Side chains and fit in a minibinder against an ArsR regulatory protein

The target is an ArsR regulatory protein from Pseudomonadota, possibly one domain of it: MSELDTLLEQVSGYFAVLSEPTRLKIIHALCNGEKSVNDIVEEVDSTQSNISRHLNLMYRAGVLQRRKEGTLVLYQVKEPTVVELCRTVCVHVAAKLDTVPVDSRQLPDFFKQP

The starting minibinder has 92 residues: SRELRRLGRELRRLAYEIERALREGASLREIYRIVQEFLRTYRRFLRVLRAEGHPENERLIYSIVGMPDAQFFGTLVLAYFLSIFLDSMANN

The predicted pose of the binder on its target:
Amino acid sequence: MSELDTLLEQVSGYFAVLSEPTRLKIIHALCNGEKSVNDIVEEVDSTQSNISRHLNLMYRAGVLQRRKEGTLVLYQVKEPTVVELCRTVCVHVAAKLDTVPVDSRQLPDFFKQP
Amino acid sequence: SRELRRLGRELRRLAYEIERALREGASLREIYRIVQEFLRTYRRFLRVLRAEGHPENERLIYSIVGMPDAQFFGTLVLAYFLSIFLDSMANN
Repeated sequence: MSELDTLLEQVSGYFAVLSEPTRLKIIHALCNGEKSVNDIVEEVDSTQSNISRHLNLMYRAGVLQRRKEGTLVLYQVKEPTVVELCRTVCVHVAAKLDTVPVDSRQLPDFFKQP
Repeated sequence: SRELRRLGRELRRLAYEIERALREGASLREIYRIVQEFLRTYRRFLRVLRAEGHPENERLIYSIVGMPDAQFFGTLVLAYFLSIFLDSMANN
């Protein structure tokens, strides 16, 4: 069971990162490519200190990766499959909250990749 | 559409293969192979759905796949996590 226990710990870590609305907004902001801290702050509409805290937590958890470009730090989602997971859950949750016919375009545009 | 129905049947088959493989204790290598094929098929299904002008709608998708709503959603979530974890192990 050590392989199953390892899987469950990794899954638990992903759920923990995904269980916070600001971090979900960060993943949404990054779904189309890497962005600087300032770009993420503007898109998520939060303070730089709060965004930086979340980005560091997500980087340490292995959800995000980062690189330096001059003085900028650029973040991106490490595994694009995480964005697909978030989209799938978003579509599912929206279906349960919306009593309007499912052919309508009222589903939020979160985690939509080009 | 014929392509959507074909992909839906394939998704249903692969979803049951994932369930059977887990129940019967298949190797991680076999499970990885089935999960990757399932996700490739689902991504293609979504592309065709979009190209035909259909919304990404849960009820429509489930009706085409022909599986109970909770079962297909649960299989998708499980497949995503298996893919993430097993890819990580392959890259280490």

The site is mostly helical. One part lies near the target's N terminus and includes L7, V11, Y14 and F15. The other runs from target E79 to A95, mixing nonpolar side chains with charged ones such as E84 and R87. The binder meets them mainly through its fourth helix.

All structures here, and every verdict on whether binding rises, falls or holds, are computed rather than measured. Each design is made from and compared with the parent, the best design so far, which is initially the starting sequence.

What does L28R+R59L do? Binder L28, in helix 2, rests against target E3, while binder R59, in helix 3, has no steady partner on the target.

Result: Computed binding goes down. The complex cannot be modelled with confidence, so there are no contacts to explain the loss.

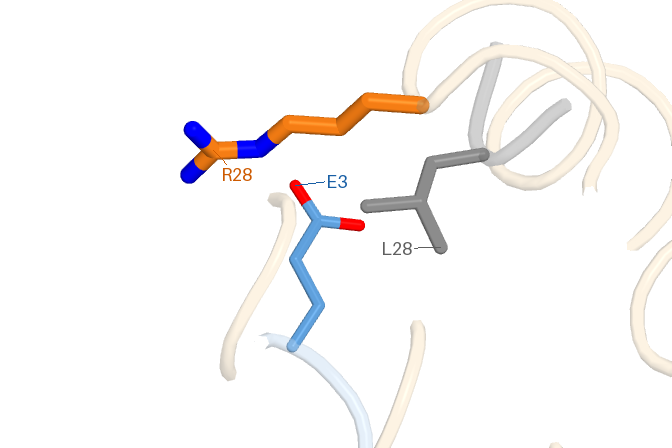
L28R beside target E3, with the old side chain gray, the new one orange and target residues blue. The close-ups each come from a single predicted structure, whose polar contacts are dashed; the text follows the consensus of the predictions, so the two can differ.

How does E56D+E58N fare? Binder E56, in a loop, forms a salt bridge with target R87 and touches V91. Binder E58, in helix 3, hydrogen bonds to target H92 and touches A95.

Result: The pair lowers computed binding and leaves the binder's placement uncertain. Shorter side chains may reach their partners less well, but neither substitution is tested alone.

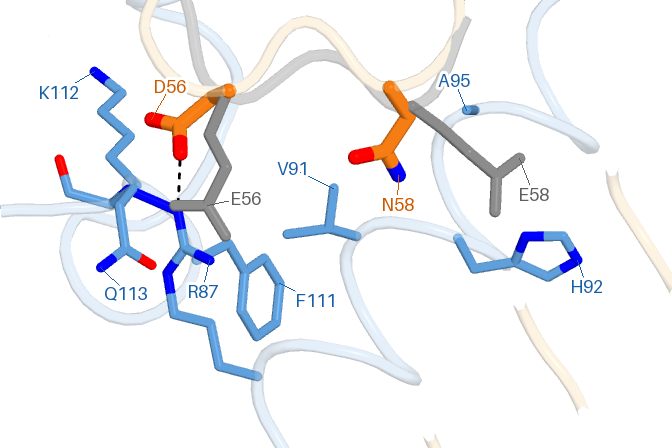
E56D+E58N, with target residues including R87, V91, H92 and A95.

What about S83Y, which enlarges a helix 4 serine that only grazes target T81?

Result: Computed binding stays about level, and the parent is kept. The tyrosine lies against target E79 and T81, but the added contact brings no evident benefit.

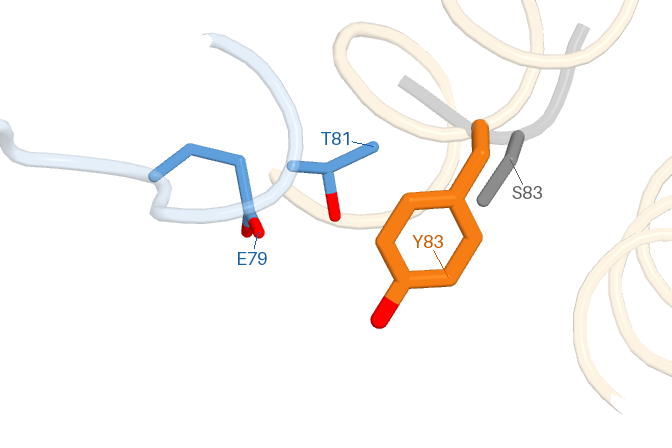
S83Y with target E79 and T81.

What follows from N57M+E58H? Binder N57 is a loop residue with no lasting target contact, and E58 is the hydrogen bond partner of target H92.

Result: Computed binding falls, and no reliable complex emerges. Losing the glutamate's hydrogen bond could matter, as could altering the loop.

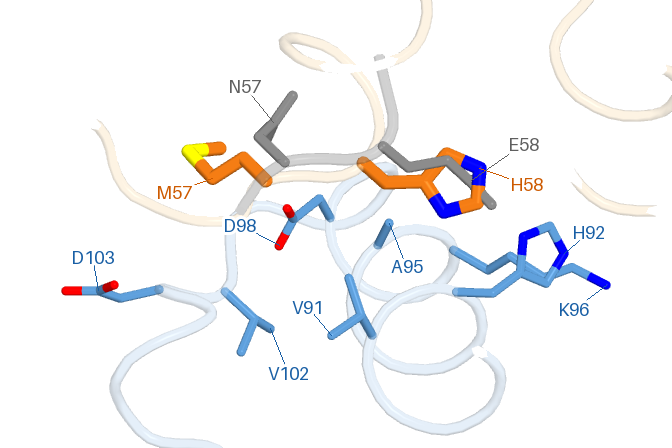
N57M+E58H, with target residues including V91, H92 and A95.

How does N57Y+F73Q compare? It changes the same loop position along with binder F73, whose ring extends from helix 4 onto target T88, V89 and H92.

Result: Computed binding goes down, with no dependable structure to inspect. A polar glutamine may cover this patch poorly, though the loop substitution could also be responsible.

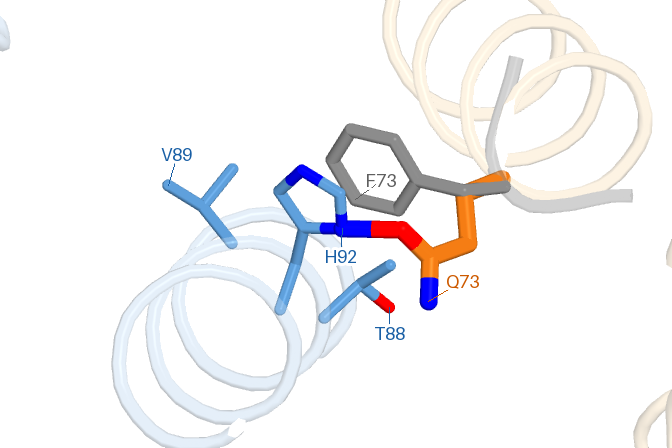
F73Q with target T88, V89 and H92.

What happens with F85V, which shrinks a helix 4 side chain lying against target T6, L7 and Q10?

Result: There is little change in computed binding, so the parent stays. The valine touches target L7, Q10 and V11, while binder F81 and L86 reach target L18 and L7, respectively. Binder Y80 loses its hydrogen bond to target T88, and binder E58 leaves target A95. The gains and losses may cancel.

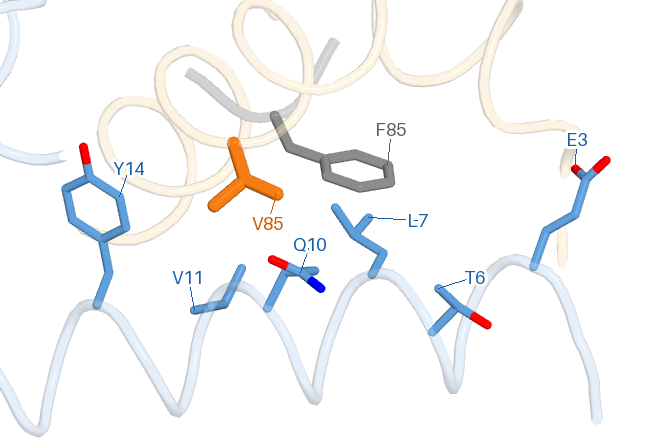
F85V among target T6, L7, Q10, V11 and Y14.

And N57S+F85V, which makes the same replacement beside target L7 and also changes the noncontacting loop asparagine?

Result: Computed binding again holds roughly steady, and neither substitution is kept. The valine meets the same target residues as before, and the serine finds no stable partner.

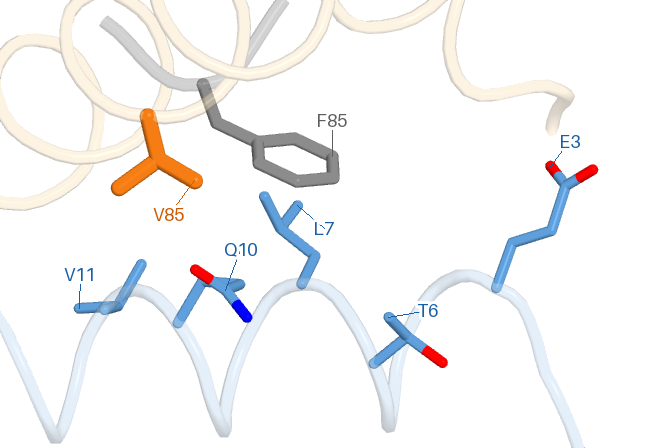
F85V with target E3, T6, L7, Q10 and V11.

What does P55H+F73S do? Binder P55 sits in the loop without a steady target contact, while F73 covers target T88, V89 and H92.

Result: Computed binding drops, and the binder cannot be placed reliably. Both designs with a polar residue at binder position 73 lose ground, suggesting that the ring matters, but each also alters the loop.

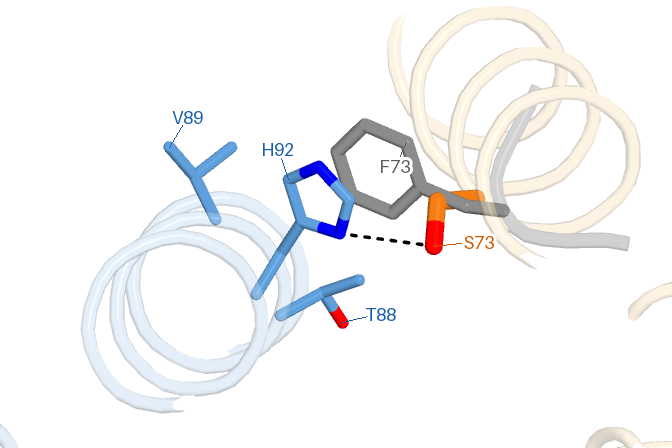
F73S beside target T88, V89 and H92.

What if F85D puts an aspartate where the phenylalanine meets target T6, L7 and Q10?

Result: This lowers computed binding and gives no trustworthy complex. Since valine is tolerated, losing the ring is unlikely to be the whole cause. More probably, a charge is costly to bury beside target L7 and V11.

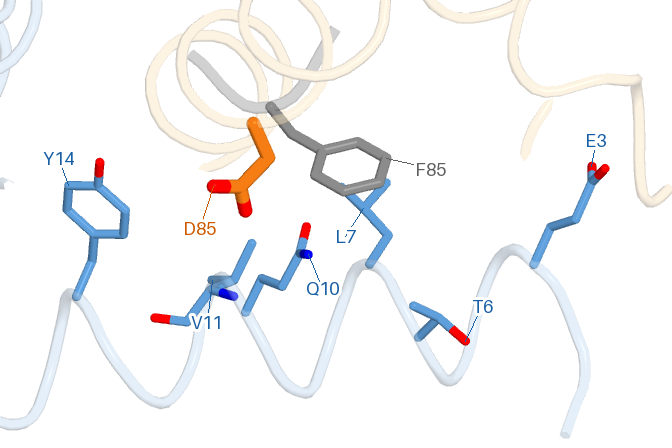
F85D among target T6, L7, Q10, V11 and Y14.

How does E58P+F85V fare? It replaces both the glutamate bonded to target H92 and the phenylalanine beside target L7.

Result: Computed binding goes up, and this design becomes the parent. The proline sits against target V91 and A95, and binder Y62 now hydrogen bonds to target H92. The valine touches target L7, Q10, V11 and Y14, while some packing on target E84 and T88 is lost. Because F85V alone is neutral, the proline appears to make the difference, at least alongside valine. Its compact nonpolar ring may suit both this patch and the beginning of helix 3.

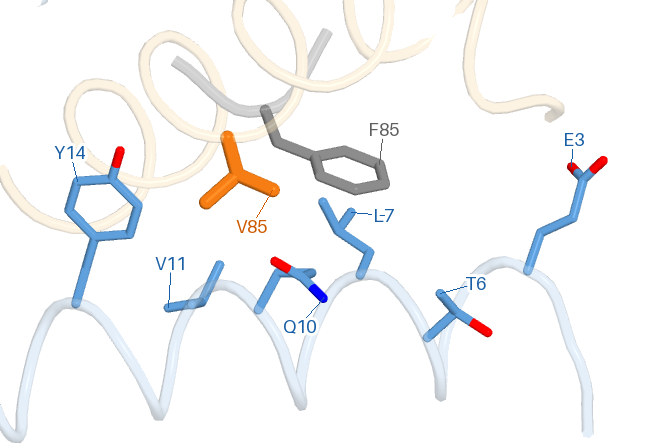
F85V with target residues including L7, Q10, V11 and Y14.

What comes of E56D+F73W? In the new parent, binder E56 meets target R87 and V91, and binder F73 meets target V89 and H92.

Result: Computed binding declines, although both new side chains keep those partners. Binder Y80 loses its hydrogen bond to target T88, and binder R50 comes close to the likewise positive target R87. A shorter acid or a larger ring may shift the fit unfavorably.

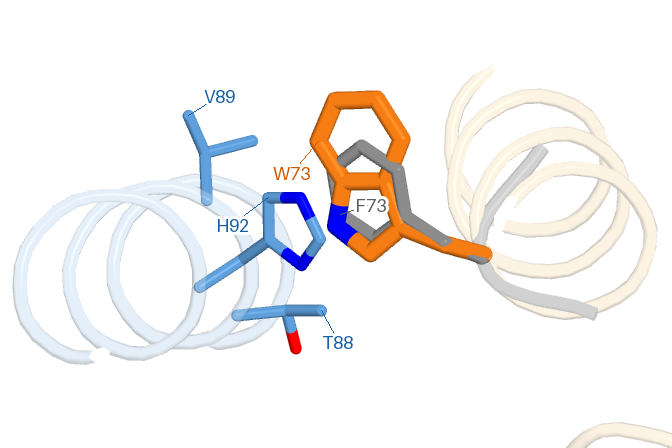
F73W with target T88, V89 and H92.

What does L28R do alone, replacing the leucine that touches target E3?

Result: Computed binding is essentially unchanged, and leucine stays. The arginine forms a salt bridge with target E3, while binder V85 loses contact with target L7. Salt bridges often gain little because water competes for both charges. This casts suspicion on R59L in the earlier pair, though the parents differ.

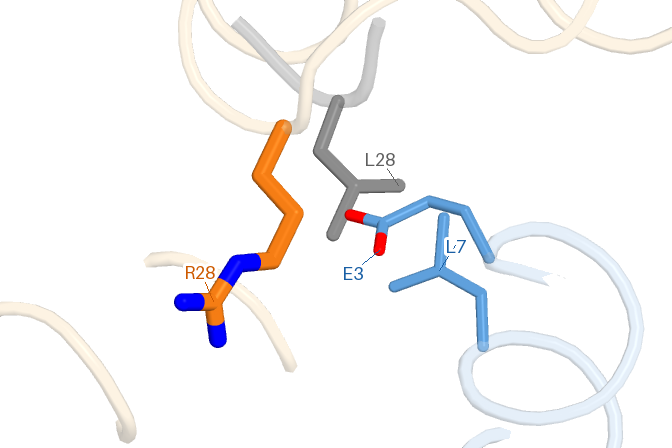
L28R beside target E3 and L7.

How about R50F+S83Y? Binder R50, in helix 2, has no consistent target contact, and S83 only brushes target T81.

Result: Computed binding rises, and both substitutions pass into the parent. The tyrosine rests on target T81, while the phenylalanine makes no steady contact. Fuller packing may help, as may removing a positive charge that can approach target R87. S83Y alone is neutral in an earlier parent, so the credit cannot be assigned.

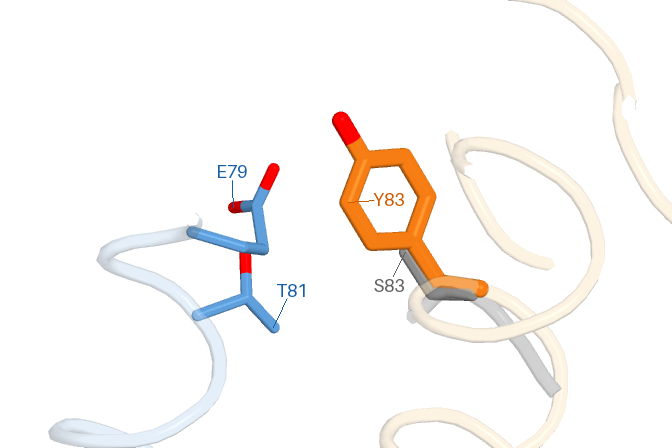
S83Y beside target E79 and T81.

What is the effect of V77M, lengthening a helix 4 residue that lightly touches target L85 and V89?

Result: Computed binding goes down. The methionine lies against target L85, T88 and V89, and binder P55 reaches target D103. These added contacts do not explain the loss, although a long side chain might crowd the facing helices.

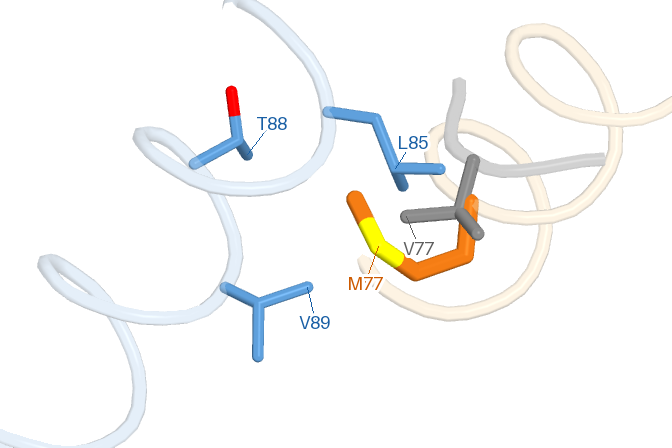
V77M with target L85, T88 and V89.

What happens with F81G, which removes a helix 4 ring contacting target V11, Y14, F15, L18 and L85?

Result: Computed binding goes up sharply, making this the parent. The glycine only skims target V11 and F15, but binder V77 now reaches target F15, and binder I84 reaches target E79. The ring may have propped the surfaces apart, so that removing it lets the helix settle, outweighing glycine's usual cost to helix stability.

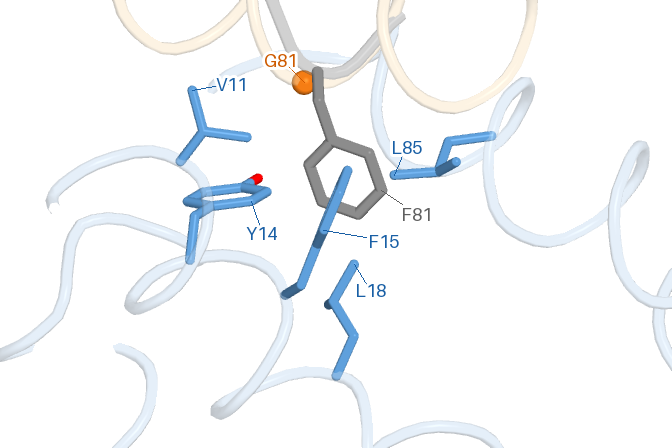
F81G among target V11, Y14, F15, L18 and L85.

How does P58Y compare, given that the proline now touches target V91, H92 and A95?

Result: Computed binding decreases. The tyrosine keeps target V91 and H92 but trades A95 for T88. The small, rigid proline probably fits this corner better.

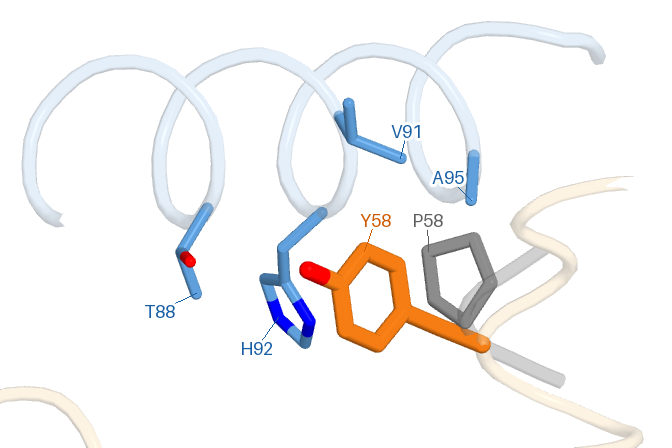
P58Y with target T88, V91, H92 and A95.

What does L46D+V77K do? Binder L46, in helix 2, just reaches target R87, and binder V77 sits against target F15 and L85.

Result: Computed binding falls steeply, despite a salt bridge from the aspartate to target R87 and a hydrogen bond from binder R59 to the backbone of target A95. The lysine touches target V89 instead of F15 and L85, and some packing on target E84 and T88 disappears. Charge in a nonpolar patch is a plausible cause, though the aspartate may also unsettle helix 2.

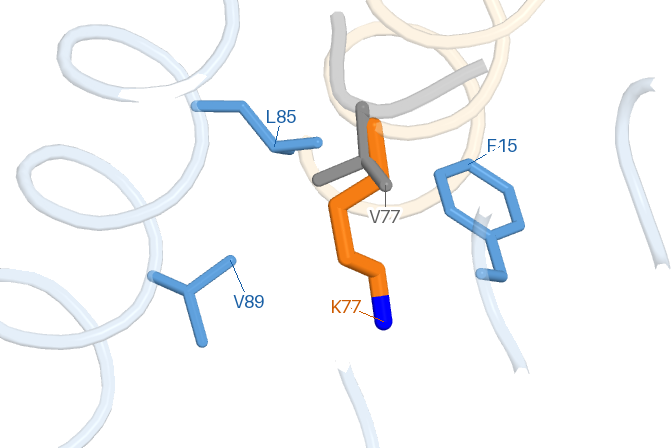
V77K with target F15, L85 and V89.

What follows from L22V+L82G? Binder L22, in helix 1, grazes target L4, while binder L82, in helix 4, leans on target L7.

Result: Computed binding goes down. The valine still grazes target L4, the glycine scarcely reaches target L7 and V11, and binder Y80 loses its hydrogen bond to target T88. Reduced packing or less stable helices could be responsible, and the two substitutions cannot be separated.

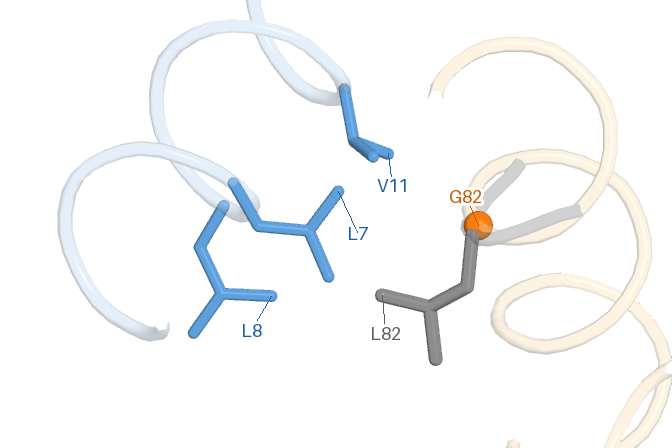
L82G with target L7, L8 and V11.

The best design overall carries R50F+E58P+F81G+S83Y+F85V. Its interface is confidently predicted, and its computed binding is far above that of the start.

Its sequence is: SRELRRLGRELRRLAYEIERALREGASLREIYRIVQEFLRTYRRFLRVLFAEGHPENPRLIYSIVGMPDAQFFGTLVLAYGLYIVLDSMANN

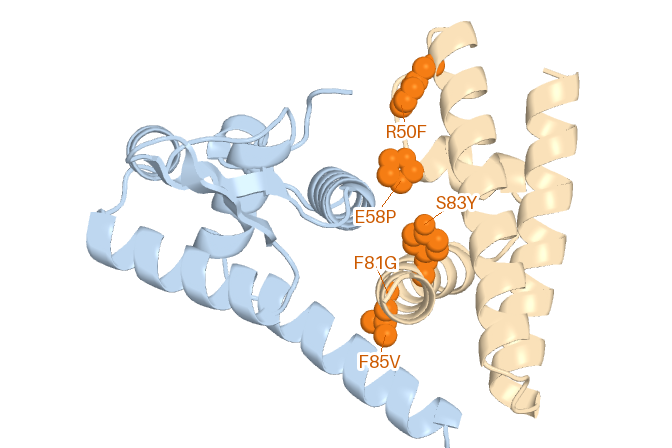
The whole final complex, with the target pale blue, the binder pale orange and side chains that differ from the start as orange spheres.

The predictions favor a largely nonpolar helix 4 that fits closely against the target. Binder F73, L76 and Y80 cover the surface around target T88, with Y80 supplying a hydrogen bond. Binder Y83 and I84 meet target T81, and binder L82, V85 and L86 gather around target L7. Facing target F15, the preferred binder residues are small: valine at 77 and especially glycine at 81.

Around that core, the predictions favor proline at binder position 58, with binder Y62 hydrogen bonding to target H92, and they retain salt bridges from binder R43 and E56 to target E84 and R87. Binder F50 and Y83 are supported only as a pair. The binder changes to avoid are charge at 85 and bulk at 58, 77 or 81. Paired substitutions argue more tentatively against charge at 77 and against replacing E56, F73 or L82. An added contact or salt bridge does not by itself mean higher computed binding.